# Shaping a minibinder for probable N-acetyltransferase 14

How do you cover a surface where oily and charged side chains sit side by side? Nonpolar groups favor burial, while charges give up their water reluctantly unless a partner is waiting. That is the problem posed by this site on a bacterial protein, probable N-acetyltransferase 14. All the structures and binding effects we will discuss are computed, and none has been measured.

Here is the target: MLTFECISQFPRGTLADHLADAYSFSADCRTYWAQDWREYDDFFFAHPRIADRCGFVTVLDGMPVGHITWDPRSAPDLVILGHNCIRTAYKGQGLGKAQLQEAIRRIRMTGARRITVTTNALLLPAQRNYEGAGFIRQGERENTETPFAGSYIDYELML

And here is our starting binder, 65 residues long: DDDDLWDAFLSGDIDDDVLEALLDASPDDITDPEARRLYRLWALFFMGPGNPEYRRRRRRRRRRR

The starting binder has no reliably predicted position on the target. In each round, a script mutates the parent sequence, meaning the best design so far, and we compare the two.

## Round 1: D17E and E20F

With D17E and E20F, the binder is predicted to hold the target less tightly. These mutations lengthen one acid in helix 2 and make another aromatic. Neither design docks convincingly, so contacts cannot explain the difference. We keep the parent.

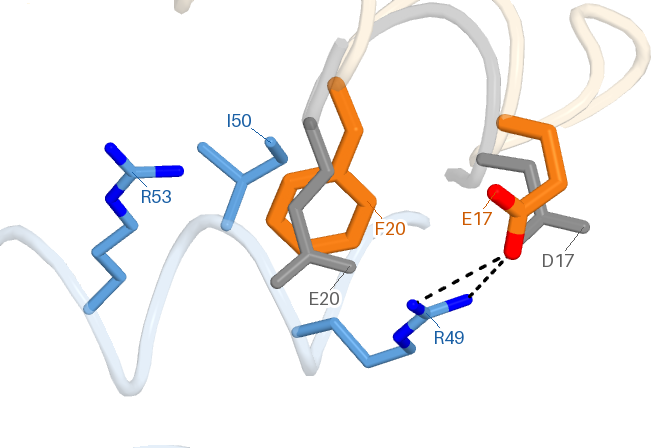
D17E and E20F near target R49, I50 and R53, with old side chains in gray, new ones in orange and target residues in blue. The close-ups each come from a single predicted structure, whose polar contacts are dashed; the text follows the consensus of the predictions, so the two can differ.

## Round 2: D16E and M47Q

In terms of predicted binding, D16E with M47Q is an improvement, and a defined complex now emerges. In helix 2, binder E16 lies against target H47 and R49, forms a salt bridge with R49, and hydrogen-bonds to the backbone of R49 and I50. Glutamate's extra carbon may supply the reach.

Binder Q47, in a loop, touches target D36, Y40 and H83. Its amide hydrogen-bonds to H83, and it also bonds to the D36 backbone. Either mutation could be responsible, and both carry forward.

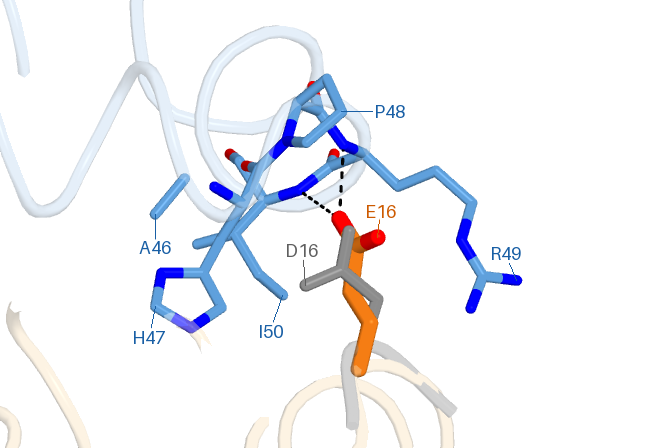
D16E beside target H47, P48, R49 and I50.

## Round 3: F9Y and R62V

F9Y with R62V likely gives a far looser binder. In the parent, F9 of helix 1 rests on target F43, while R62 of helix 4 only grazes target Y32. The variant has no dependable pose. A hydroxyl may be unwelcome at that nonpolar contact, but we cannot separate the mutations, and both are dropped.

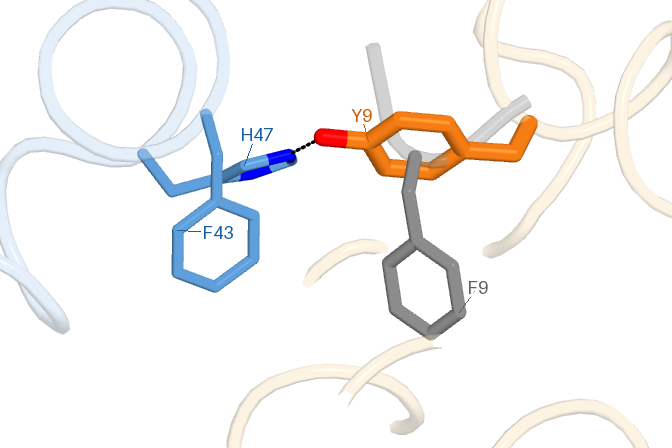
F9Y beside target F43 and H47.

## Round 4: E16Y and E20R

E16Y with E20R seems, in the model, to hurt binding badly. Binder E16 had its network around target R49, and binder E20 formed salt bridges with target R49 and R53. Now the docking becomes uncertain. Removing two acids and pointing an arginine at other arginines is a plausible cause. The parent stays.

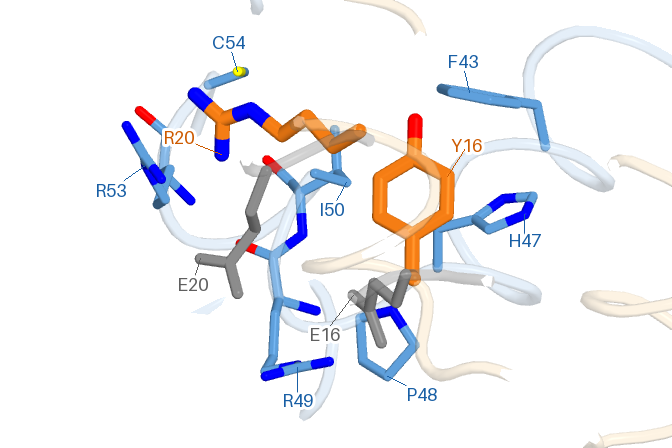
E16Y and E20R laid onto the parent's pose, near target H47, R49, I50 and R53.

## Round 5: E20L

E20L is expected to strengthen the complex. Binder position 20 gives up its salt bridges to target R49 and R53, stays against R49, and now also touches target I50. Elsewhere, binder F45 gains contact with target E39.

Why trade away salt bridges? Exposed ion pairs compete with water, and arginine has a hydrocarbon stem. Covering that stem and the neighboring isoleucine may simply be worth more. L20 joins the parent sequence.

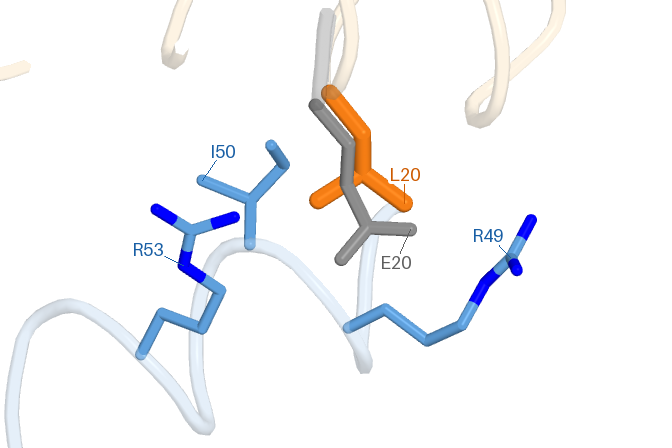
E20L among target R49, I50 and R53.

## Round 6: L20G and R55H

With L20G and R55H, the binder appears far weaker in the prediction, and no clear pose remains. Glycine removes the side chain covering target R49 and I50, and it tends to destabilize helices. Histidine replaces a helix 4 arginine that sat near the like charge of target R141. Losing leucine is the easier explanation, though it is not isolated. We keep neither.

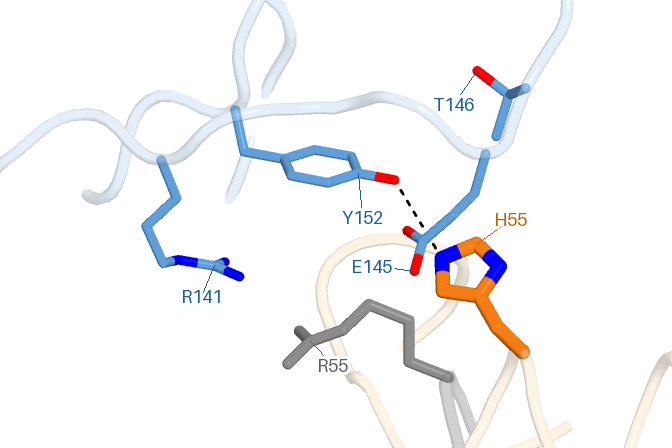
R55H near target R141, E145 and Y152.

## Round 7: L20F and P49A

For predicted binding, L20F with P49A is a large step backward. Binder L20 had nestled against target R49 and I50. The binder's loop residue P49 had touched target T118 and Y152, with a backbone hydrogen bond to target R141. The variant cannot be placed reliably. The ring may fit poorly, or the loop may miss proline's rigidity. Both are discarded.

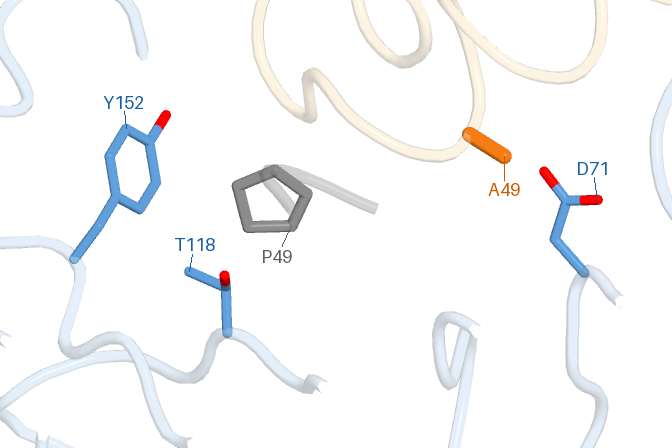
P49A laid onto the parent's pose, near target D71, T118 and Y152.

## Round 8: E16Y

E16Y alone likely leaves the binder far looser. Once again the defined pose disappears, and this time one mutation suffices. Tyrosine is bulky and neutral, so it presumably cannot replace a carboxylate that both pairs with target R49 and accepts hydrogen bonds from the backbone of R49 and I50. E16 stays.

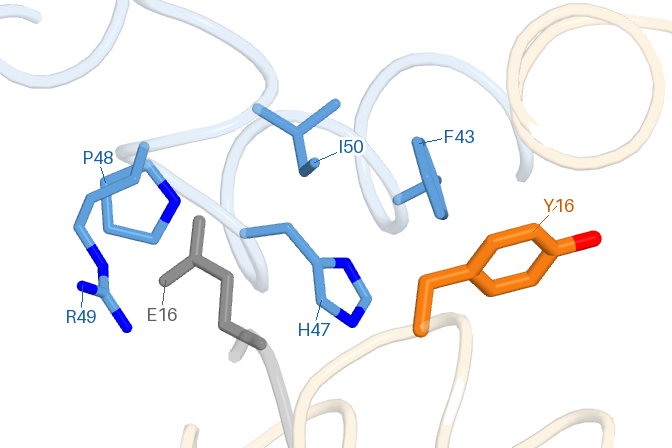
E16Y laid onto the parent's pose, near target H47, R49 and I50.

## Round 9: R61E

R61E seems to hurt predicted binding. In helix 4, binder R61 had a salt bridge with target E39, whereas the glutamate merely brushes target Q35. Binder R58 picks up the bridge to E39 but leaves target Y32. Binder F46 loses target P72, and binder R55 gains target Y152. An acid is probably a poor match for this acidic stretch, and we retain R61.

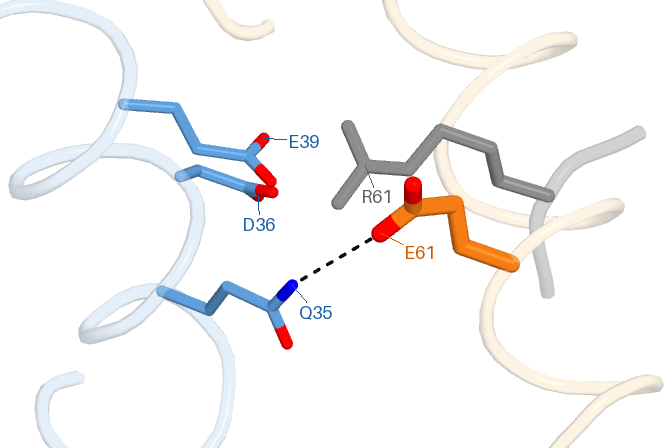
R61E near target Q35, D36 and E39.

## Round 10: W6F and W42M

W6F with W42M is expected to strengthen the complex greatly. In helix 1, binder F6 still lies against target E39, without tryptophan's hydrogen bond. In helix 3, binder M42 keeps contact with target R73 but releases target I50.

Now look at the binder's other residues. L23 and F46 both gain target I50, while leaving target R53 and W70, respectively. Q47 trades its bond to the target D36 backbone for one to target D71. Smaller side chains may let the neighbors settle better, although neither mutation can take sole credit. Both carry forward.

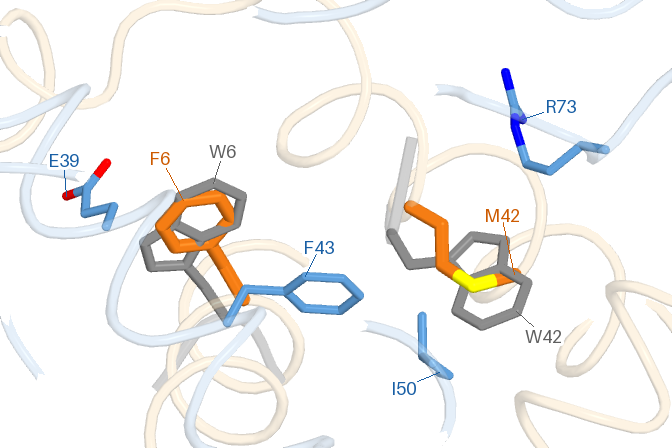
W6F and W42M with target E39, F43, I50 and R73.

## Round 11: F46R and R61Q

With F46R and R61Q, the modelled binder holds on far less tightly. In helix 3, binder F46 had been seated among target F44, I50, C54, D71, P72 and R73. Arginine instead meets target I80 and G82 and forms a salt bridge with D71, but approaches the like charge of R73.

Binder R61 had only skimmed target Q35 and E39, and Q61 has no lasting contact. The pose shifts, breaking hydrogen bonds from binder Q47 to target D71 and from binder G50 to target R141. Emptying the largely nonpolar pocket is the likelier culprit. We drop both.

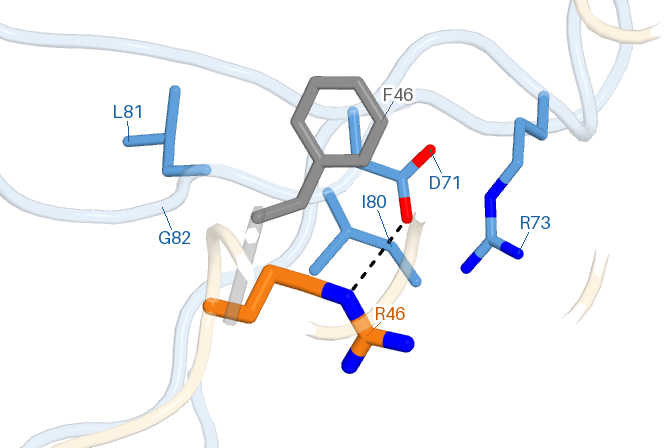
F46R near target D71, R73, I80 and G82, with the old binder laid onto the new pose.

## Round 12: F45I and P49R

In predicted binding, F45I with P49R is neither a clear gain nor a loss. Binder position 45, in helix 3, moves from target E39 and F43 to Y40, F43 and F44. Binder position 49 exchanges contact with target W33 for salt bridges to target D36 and E39. The pose shifts, and binder G50 loses its bond to target R141. Gains and losses may cancel, and the parent stays.

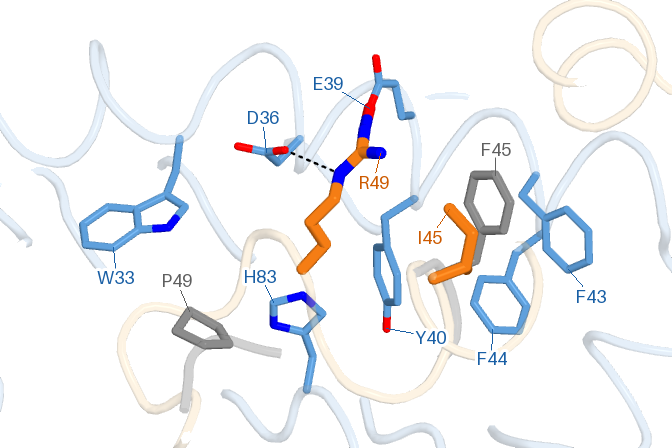
F45I and P49R with target W33, D36, E39, Y40, F43 and F44.

## Round 13: F9Y and Q47T

F9Y with Q47T likely makes a far looser binder. Binder Y9 still touches target F43, as phenylalanine did. Binder T47, however, loses glutamine's contact and hydrogen bond with target D71 and only grazes target H83. Threonine may be too short. Yet F9Y has now appeared in two large predicted losses, so it remains a suspect. Neither is kept.

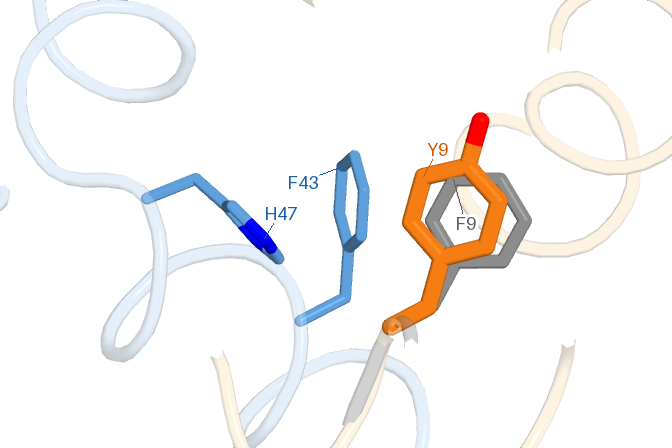
F9Y with target F43 and H47.

## Round 14: A21K

A21K seems to matter little for predicted binding. Neither side chain at this helix 2 position has a persistent target contact, which probably explains the indifference. Elsewhere, binder R55 comes near the like charge of target R141. We stay with alanine.

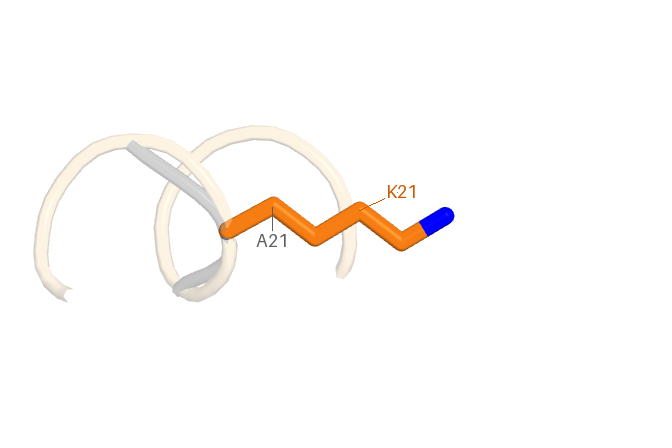
A21K, with no target residue close enough to draw.

## Round 15: F9I and S26T

F9I with S26T is expected to strengthen the complex. Binder I9 keeps the contact with target F43 and adds a backbone hydrogen bond to target H47. Binder L10 and F46 now reach F43 too. Position 26, in a binder loop, makes no regular target contact before or after. This suggests that the smaller isoleucine lets neighbors close in, though it is not tested alone. Both carry forward.

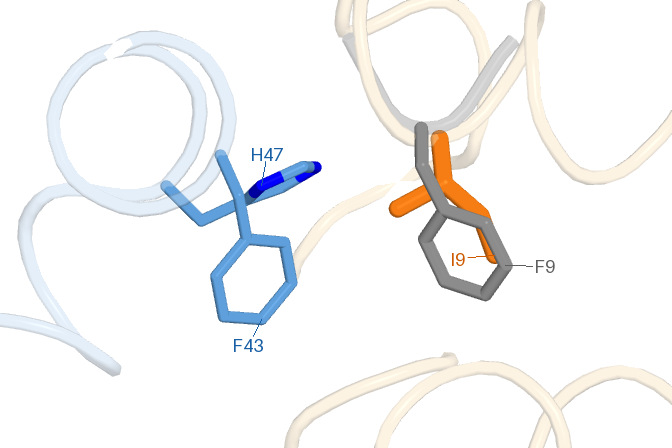
F9I beside target F43 and H47.

## Round 16: R55Q

With R55Q, the binder is predicted to grip the target more tightly. Binder position 55 swaps a salt bridge with target E145 for a hydrogen bond to target Y152. Binder R59 takes over E145 and binder R58 hydrogen-bonds to target Y32, while binder F46 loses target R73. A neutral amide may sit more comfortably near target R141, especially when another arginine can serve the acid. We keep Q55.

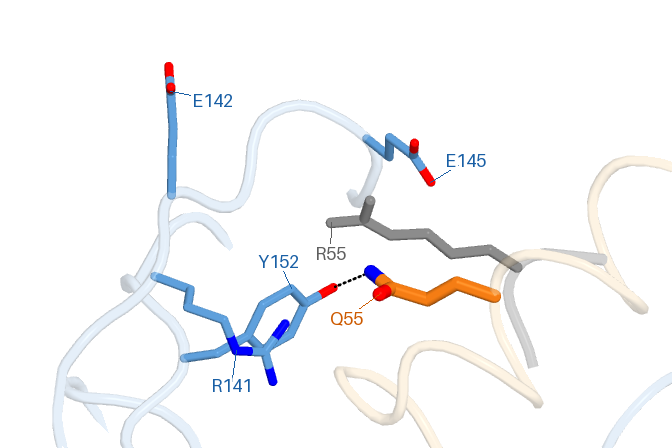
R55Q among target R141, E142, E145 and Y152.

## What this target wants

Our best design carries W6F, F9I, D16E, E20L, S26T, W42M, M47Q and R55Q. Its predicted binding is far better than the starting binder's, and its interface is modelled with confidence.

Here is its sequence: DDDDLFDAILSGDIDEDVLLALLDATPDDITDPEARRLYRLMALFFQGPGNPEYQRRRRRRRRRR

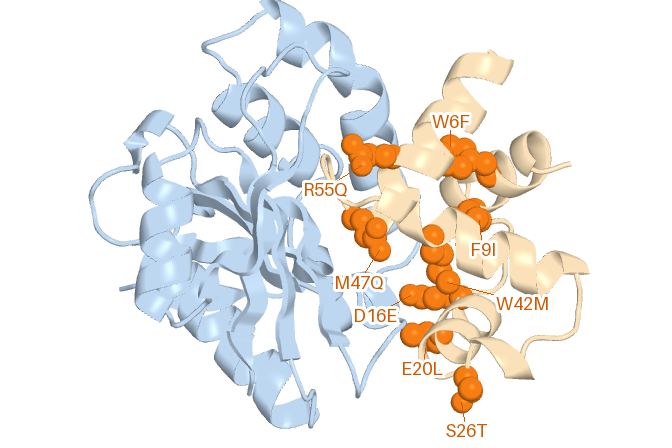
The final complex, with the target in pale blue, the binder in pale orange and side chains that differ from the start as orange spheres.

The predictions favor a nonpolar center. Binder I9, L10 and F45 gather around target F43, binder L19, L20 and L23 cover target I50, and the ring of binder F46 sits between those two target residues. Phenylalanine at binder position 6 and methionine at 42 are favored as a pair over tryptophans.

Around that center, they favor well-placed polar groups on the binder: glutamate at 16 for target R49 and the nearby backbone, glutamine at 47 for target D71, and glutamine at 55 for target Y152. Binder arginines 58, 59 and 61 meet target D36, E145 and E39, respectively.

The clearest things to avoid on the binder are tyrosine at 16 and glutamate at 61. Tyrosine at 9, glycine or phenylalanine at 20, arginine at 46 and threonine at 47 also look unfavorable, though each is seen only alongside another mutation. Finally, a salt bridge is no guarantee: at binder positions 20 and 55, the predictions favor giving one up for a neutral side chain.